# Fitting a minibinder to a Roadblock/LAMTOR2 domain

The target, a Roadblock/LAMTOR2 domain-containing protein, presents a strand edge beside helices that mix greasy and charged side chains. A binder must satisfy backbone hydrogen bonds and cover nonpolar surface without stranding polar groups. Every structure and outcome here is computed, not measured.

Target: MADLNSSCAELVGNVNDALGAAVVDLSSGLLLAAHHTVPYFTQSYLDAVAAAAVDMFRGKTITTVEQLLANQRGTAVQNSIKEVQMSTEHTYHFMSVIPGKENCLLVLITGRKANLGMGWSSLRTALPNVASMCP

Starting binder: DKITVTVRIEDFDDDDDSPELLRLFALAMAKDAVVVVLYESGNLSSEKIDRVLRHPEETFKGFKGISVTVENNGNTYTLKG

Computed backbone of the complex, before any changes:
Amino acid sequence: MADLNSSCAELVGNVNDALGAAVVDLSSGLLLAAHHTVPYFTQSYLDAVAAAAVDMFRGKTITTVEQLLANQRGTAVQNSIKEVQMSTEHTYHFMSVIPGKENCLLVLITGRKANLGMGWSSLRTALPNVASMCP
Amino acid sequence: DKITVTVRIEDFDDDDDSPELLRLFALAMAKDAVVVVLYESGNLSSEKIDRVLRHPEETFKGFKGISVTVENNGNTYTLKG
Repeated sequence: MADLNSSCAELVGNVNDALGAAVVDLSSGLLLAAHHTVPYFTQSYLDAVAAAAVDMFRGKTITTVEQLLANQRGTAVQNSIKEVQMSTEHTYHFMSVIPGKENCLLVLITGRKANLGMGWSSLRTALPNVASMCP
Repeated sequence: DKITVTVRIEDFDDDDDSPELLRLFALAMAKDAVVVVLYESGNLSSEKIDRVLRHPEETFKGFKGISVTVENNGNTYTLKG
């Protein structure tokens, strides 16, 4: 039936030039789900993308900046990053914190032939279903 | 630019925030982007990846064509290598 892996597969199937999708637990760094269409997406690569994503959203540098802002303002600042779009020479990465599940992140990876707007639209359309299955 | 990162954030206020804090934020994003590129290229030496993670300013200055934009409430800050 529906599960996080099938949601990743559906997202990949909905996006032109999609290479893979994953759900990342930001508190542990572990992949909760993943799907990819290319044999060269090794587990090592997926783990590295997940680790980089955790560091982007929750790493020591961002939390240090958030603490400095909190001290300056006198109010809490945490989990401030909501979305990241990254483009490399070969890929687009679309990353969004899952609404209502602050420690879950949905990641879509595409080649450069993908349409950026359609990638975000498809990812955001997937968010409610993914959210229902995240811890 | 060969690598771009756009980050959407909440809870930053340009009126109260120092540019140095935004620069540190952008450097953090840049180092993670370079690590992903190293994995994509097959440059998987743990020592090289560890150096990138430990030396973000050197990495950013040494990796041509990287740009990080941080967006908050329609305001933007961009750091380029």

Edited positions always belong to the 81-residue binder.

## 1. Positions 11, 16, 28 and 32

The edits are Asp11 to Leu, Asp16 to Glu, Ala28 to Asp and Asp32 to Asn. On the target, Asp11 hydrogen-bonds to Arg73, Asp16 grazes Gln72, Ala28 touches Thr61, and Asp32 crowds the like-charged Asp55.

Predicted affinity improves, and this mutant becomes the best design so far. Asn32 hydrogen-bonds to the target's Asp55, and Leu11 covers its Leu69. Either may help, although Asp28 brings another negative charge near Asp55.

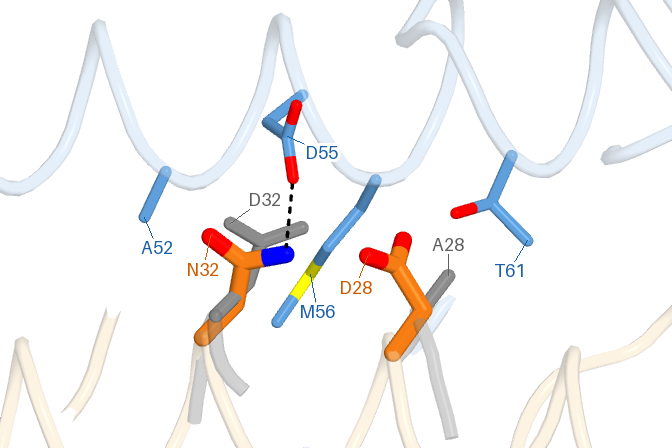
Asp32 to Asn and Ala28 to Asp by target Asp55 and Thr61, with old side chains gray, new ones orange and target residues blue. These views use one predicted model apiece and draw its polar contacts as dashes; only those that persist from model to model count as bonds in the text.

## 2. Position 33

Ala33, resting against the target's Met86, becomes Gly.

Computed binding is far weaker, with no reliable pose. Glycine probably costs both a nonpolar contact and helix stability.

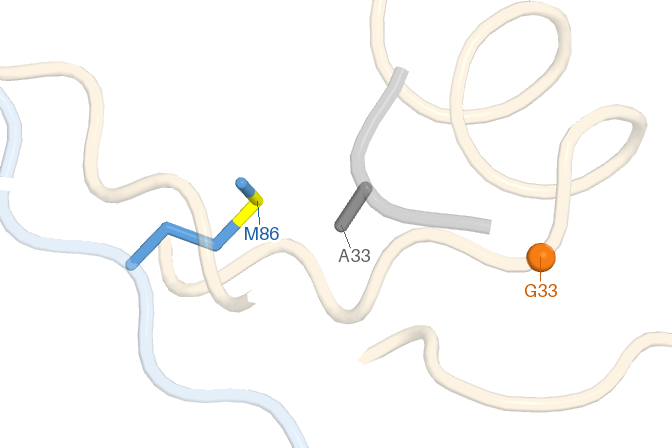
Ala33 to Gly near target Met86, overlaid on the earlier pose.

## 3. Positions 17, 18 and 24

Asp17 becomes Ser, Ser18 becomes Asp and Leu24 becomes Ile. Asp17 forms a salt bridge with the target's Arg73, Ser18 has no lasting partner, and Leu24 brushes its Thr61.

The mutant outperforms the best design so far in prediction and replaces it. The bridge disappears and these residues gain nothing, so contacts leave the result unexplained.

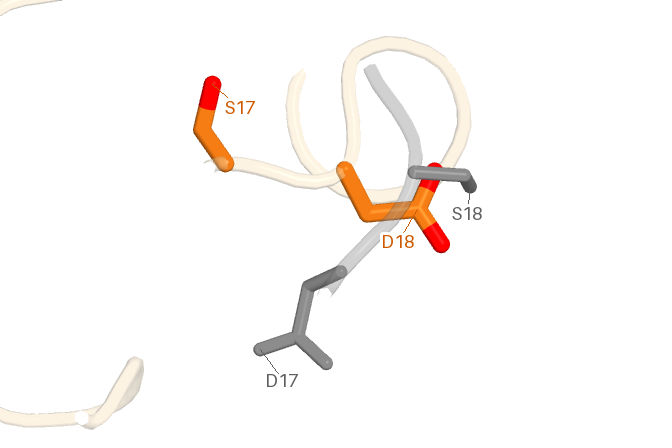
Asp17 to Ser and Ser18 to Asp, with the old binder overlaid on the new pose.

## 4. Positions 5, 7 and 8

Val5 becomes Lys, Val7 becomes Met and Arg8 becomes Tyr. Val5 skims the target's strand, Val7 meets its Ile81 and Val84, and Arg8 makes a salt bridge with its Glu83.

Predicted affinity falls sharply, and no convincing complex forms. Any of the three might disrupt strand pairing.

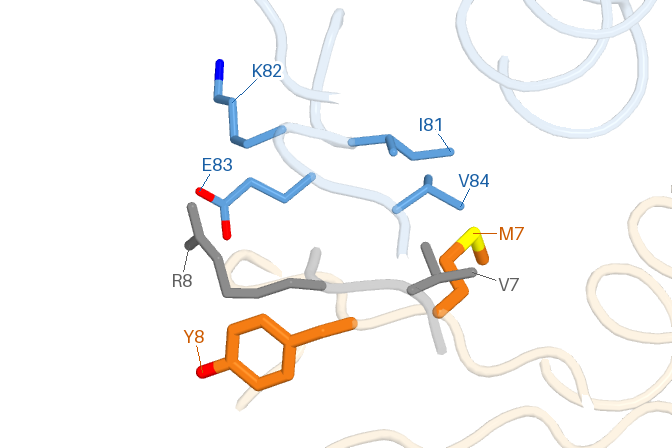
Arg8 to Tyr and Val7 to Met beside target Ile81 through Val84.

## 5. Position 8

Arg8, which also bonds through its backbone to the target's Lys82 and Glu83, becomes Leu.

Binding is computed to be much weaker, again without a dependable pose. Leucine cannot pair with Glu83's charge, suggesting that the salt bridge anchors the strand.

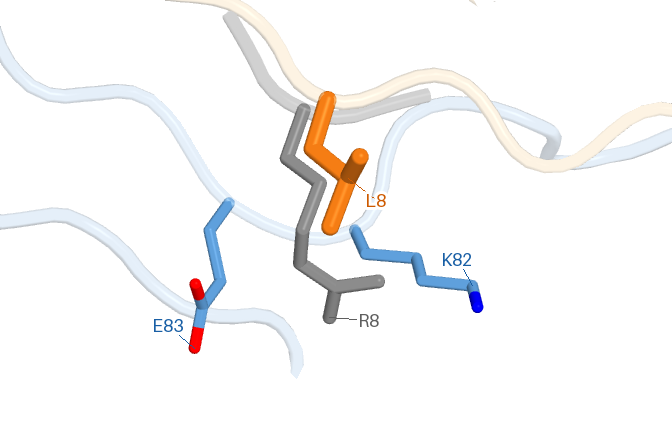
Arg8 to Leu beside target Lys82 and Glu83.

## 6. Positions 9, 19, 28 and 32

The edits are Ile9 to Met, Pro19 to Glu, Asp28 to Ala and Asn32 to Asp. Ile9 contacts the target's Ser80 and Ile81, Pro19 is free of it, and Asp28 and Asn32 hydrogen-bond to its Thr61 and Asp55, respectively.

This mutant is predicted to badly underperform the best design so far. Met9 keeps its partners, but both hydrogen bonds vanish. Renewed repulsion between Asp32 and the target's Asp55 may contribute.

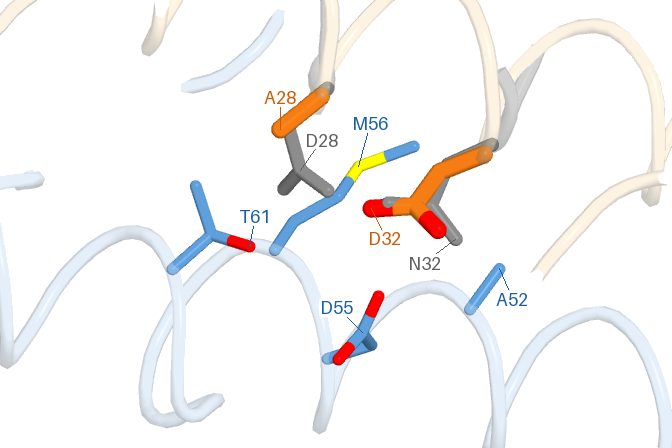
Asn32 to Asp and Asp28 to Ala near target Asp55 and Thr61.

## 7. Position 25

Phe25, lying against the target's Ile62 and Ile81, becomes Ala.

Modelled affinity rises, and the edit is kept. Ala25 and Ile24 touch the target's Val65, while Met29 reaches its Ile81. Removing the ring may let the helix settle more snugly.

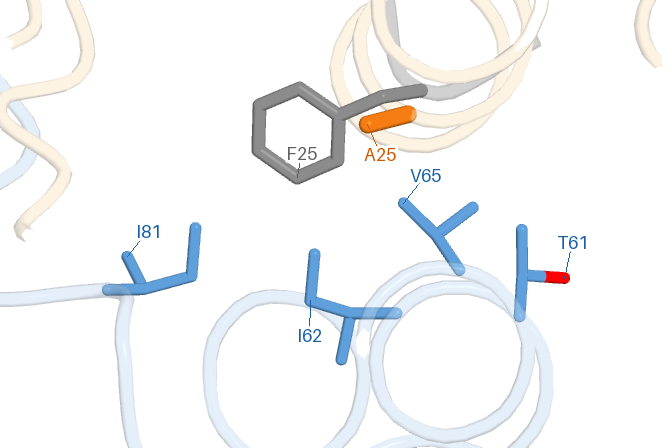
Phe25 to Ala among target Ile62, Val65 and Ile81.

## 8. Positions 1, 6 and 33

Asp1 becomes Asn, Thr6 becomes Gln and Ala33 becomes Ile. Their target neighbors are, respectively, the like-charged Glu89, the backbone of Gln85, and Met86.

Computed binding weakens greatly. Positions 6 and 33 keep their partners, but contacts with the target's Leu68, Leu69 and Gln72 are lost elsewhere. Ile33 may be too bulky, though it is not tested alone.

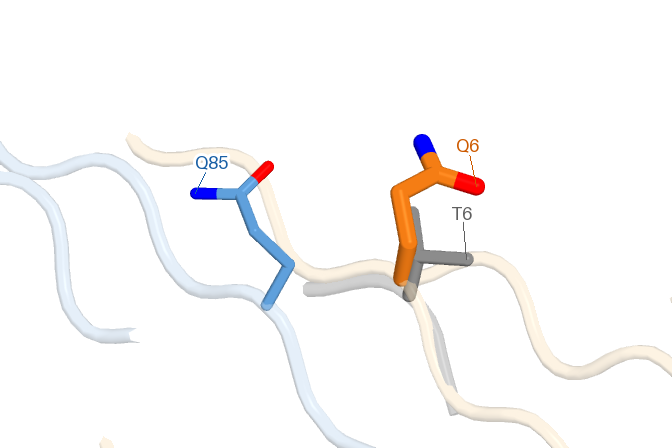
Thr6 to Gln beside target Gln85.

## 9. Position 12

Phe12, nestled against the target's Leu69, Arg73 and Val77, becomes Met.

The mutant is predicted to fall far behind the best design so far. Met12 only grazes Arg73, so its flexible chain seems to cover this patch poorly.

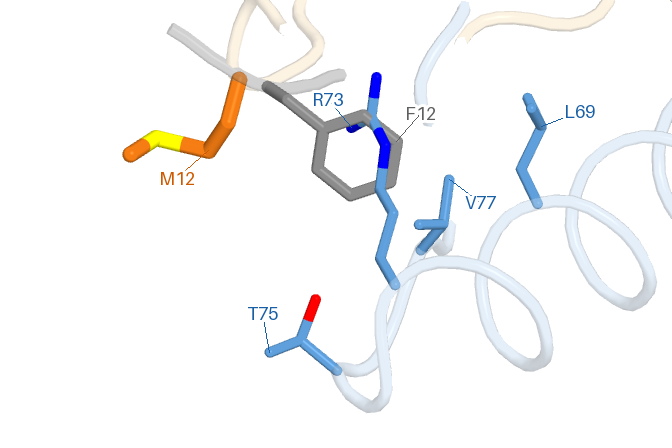
Phe12 to Met near target Leu69, Arg73 and Val77.

## 10. Position 40

Glu40 becomes Gln. The glutamate hydrogen-bonds to the target's Tyr45, Thr88, Thr91 and His93.

Predicted affinity drops steeply. Gln40 retains only the bond to Thr91. This cluster of donors probably prefers a carboxylate, which accepts hydrogen bonds at both oxygens.

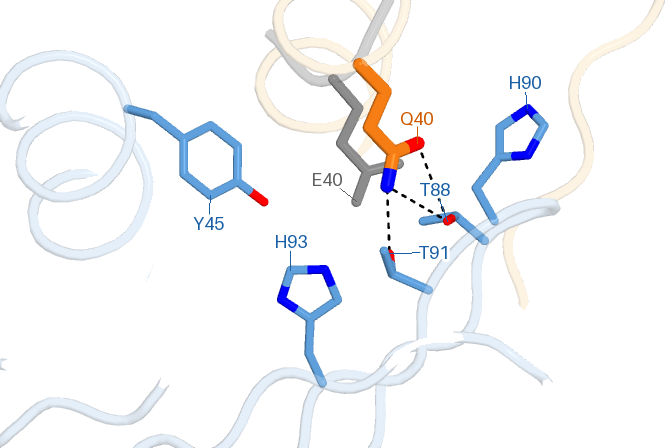
Glu40 to Gln among target Tyr45, Thr88, Thr91 and His93.

## 11. Positions 1, 8, 24 and 37

The edits are Asp1 to Glu, Arg8 to Phe, Ile24 to Thr and Val37 to Ile. The old residues neighbor the target's Glu89, Glu83, Val65 and Thr88, in that order.

Computed binding is much weaker. The pose shifts, and Phe8 pairs with the target's Gln85 instead, consistent with Arg8 holding the strands in register.

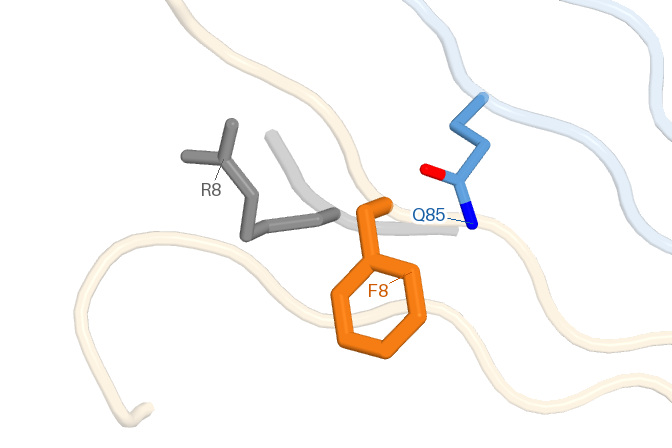
Arg8 to Phe by target Gln85, with the old binder overlaid on the new pose.

## 12. Positions 6, 28 and 81

Thr6 becomes Ile, Asp28 becomes Asn and Gly81 becomes Asn. Thr6 pairs with the backbone of the target's Gln85, Asp28 sits near its Asp55, and Gly81 has no stable contact.

The mutant beats the best design so far in prediction and succeeds it. Ile6 preserves the pairing, while Asn28 hydrogen-bonds to Asp55's side chain and backbone. Trading repulsion for bonding plausibly helps, though the edits are not separated.

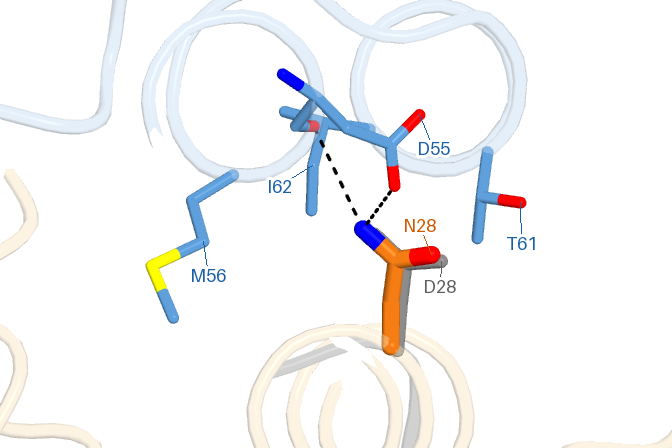
Asp28 to Asn near target Asp55 and Thr61.

## 13. Positions 4, 14, 21 and 29

Thr4 becomes Glu, Asp14 becomes Leu, and Leu21 and Met29 both become Ile. On the target, Thr4 pairs with Ser87, Asp14 forms a salt bridge with Arg73, Leu21 covers Leu68 and Leu69, and Met29 spans Met56, Ile62 and Ile81.

Predicted affinity declines. The salt bridge goes, Ile21 trades Leu69 for Val65, and Ile29 keeps only Met56. Any of these losses could matter.

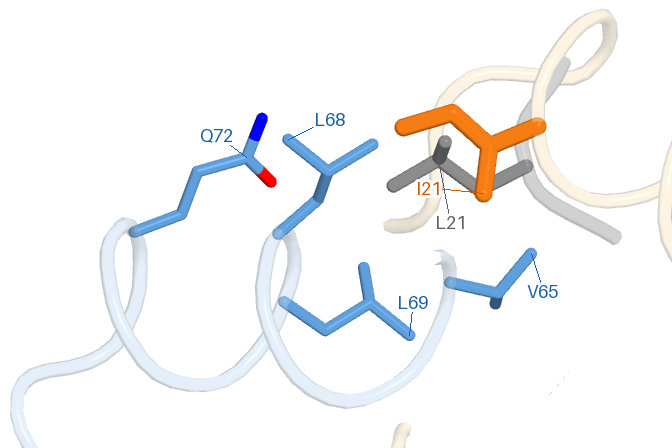
Leu21 to Ile near target Val65, Leu68 and Leu69.

## 14. Positions 4, 12 and 29

Thr4 to Glu and Met29 to Ile recur, now with Phe12 to Pro. Phe12 rests on the target's Arg73 and Val77.

Computed binding is essentially unaltered, and the edits are not adopted. Pro12 keeps Val77, while the binder's Asp15 and Ser17 gain hydrogen bonds to Arg73, perhaps compensating. This hints that positions 14 or 21 caused the previous decline.

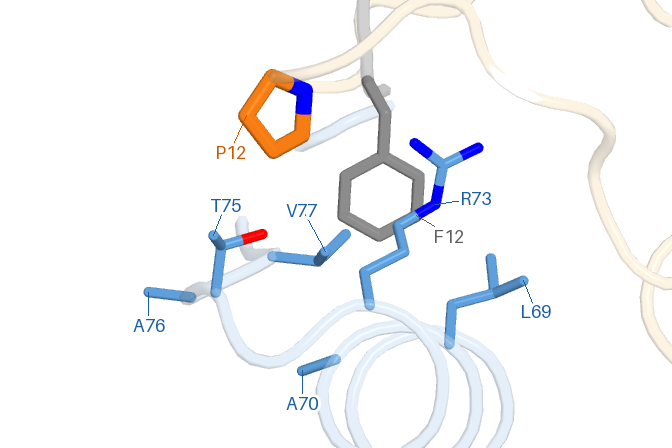
Phe12 to Pro near target Arg73 and Val77.

## 15. Position 32

Asn32, hydrogen-bonded to the target's Asp55 and touching its Ala52 and Met56, becomes Leu.

The mutant is expected to trail the best design so far by a wide margin. Leu32 contacts the target's Met56, Met86 and Met95 but abandons Asp55. Greasy contact apparently cannot replace that hydrogen bond.

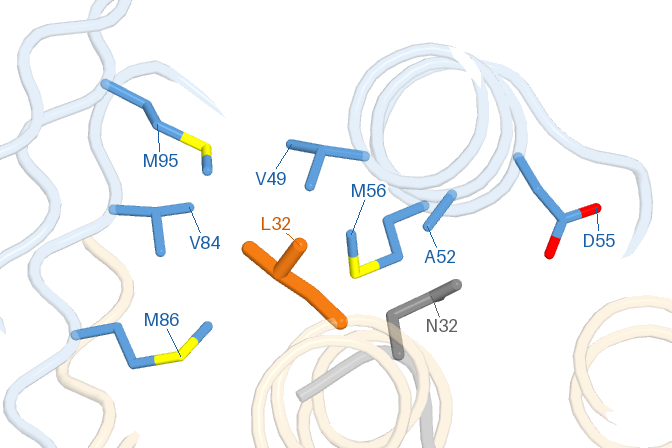
Asn32 to Leu among target Asp55, Met56, Met86 and Met95.

## 16. Positions 4, 39 and 60

The edits are Thr4 to Glu, Tyr39 to Glu and Phe60 to His. Thr4 pairs with the target's Ser87, Tyr39 lies against its Tyr45 and Ala48, and Phe60 makes no lasting contact.

Predicted affinity is greatly reduced. Glu39 gains a hydrogen bond to the target's Ser44, but the strand pairing slips by two residues. Glu4 was tolerated earlier, casting suspicion on the other edits.

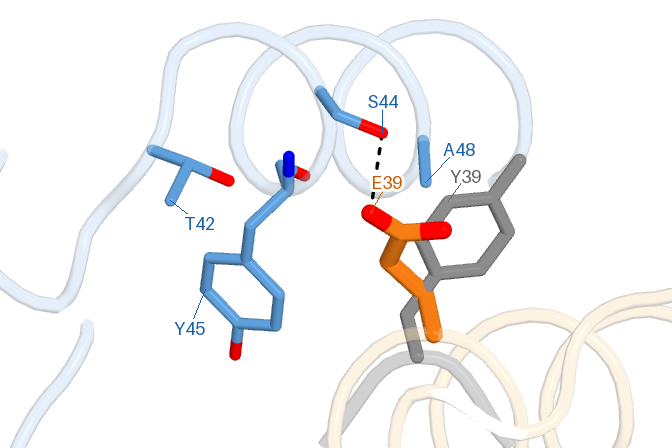
Tyr39 to Glu near target Ser44, Tyr45 and Ala48.

## 17. Positions 5, 9, 29 and 40

Val5 and Met29 become Tyr, Ile9 becomes Ser and Glu40 becomes Leu. On the target, Val5 skims Met86, Ile9 and Met29 share Ile81, and Glu40 bonds to Thr88 and Thr91.

Computed binding is far weaker, with no trustworthy pose. Losing the carboxylate might suffice, and the tyrosines may add crowding.

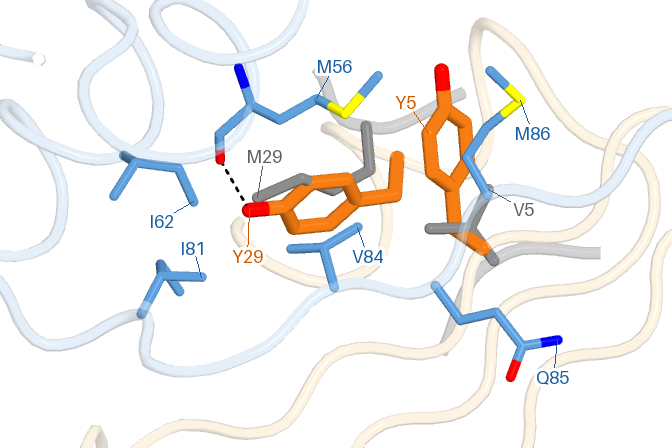
Met29 to Tyr and Val5 to Tyr near target Met56, Ile81 and Met86.

## 18. Positions 10, 12, 18 and 24

The edits are Glu10 to Asp, Phe12 to Pro, Asp18 to Glu and Ile24 to Leu. On the target, Glu10 meets Ser80 and Lys82, Phe12 touches Arg73 and Val77, Asp18 hydrogen-bonds to Gln72, and Ile24 contacts Val65.

The mutant is predicted to do much worse than the best design so far. Only Glu18 loses its partner, which may contribute but hardly explains so large a drop.

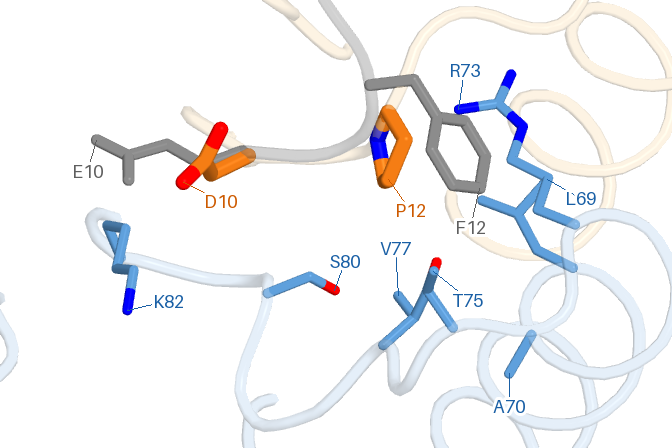
Phe12 to Pro and Glu10 to Asp near target Arg73, Val77, Ser80 and Lys82.

## What this target wants

Mutant 12 is the overall best, carrying forward the edits of mutants 1, 3 and 7. Its interface is confidently modelled, and it is predicted to bind far better than the starting design.

Final binder: DKITVIVRIELFDDDESDPELLRIAALNMAKNAVVVVLYESGNLSSEKIDRVLRHPEETFKGFKGISVTVENNGNTYTLKN

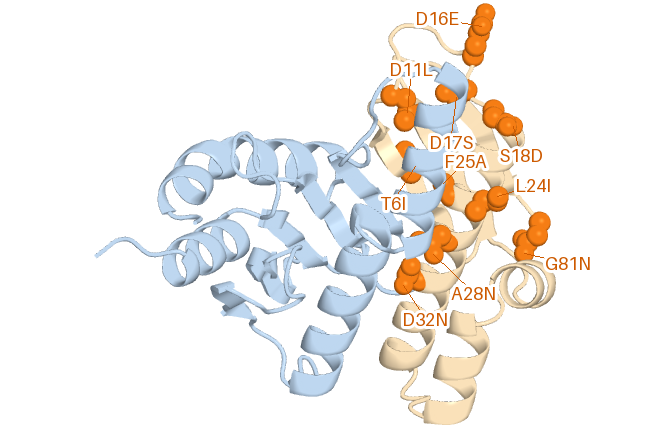
The final complex, target pale blue and binder pale orange, with changed side chains as orange spheres.

The predictions favor a binder strand paired in register along the target's Ser80 to Glu89, with Arg8 facing its Glu83. Along the binder's helix, they favor a carboxylate at 40 for the target's Thr88 and Thr91, and neutral amides at 32 and probably 28 for its Asp55. Nonpolar contact works best when it fits: alanine at 25 and 33, and phenylalanine at 12, where proline passes in one combination.

They disfavor uncharged replacements at 8 or 40, methionine at 12, a bulky ring at 25, leucine at 32, glycine at 33, and probably acids facing the target's Asp55.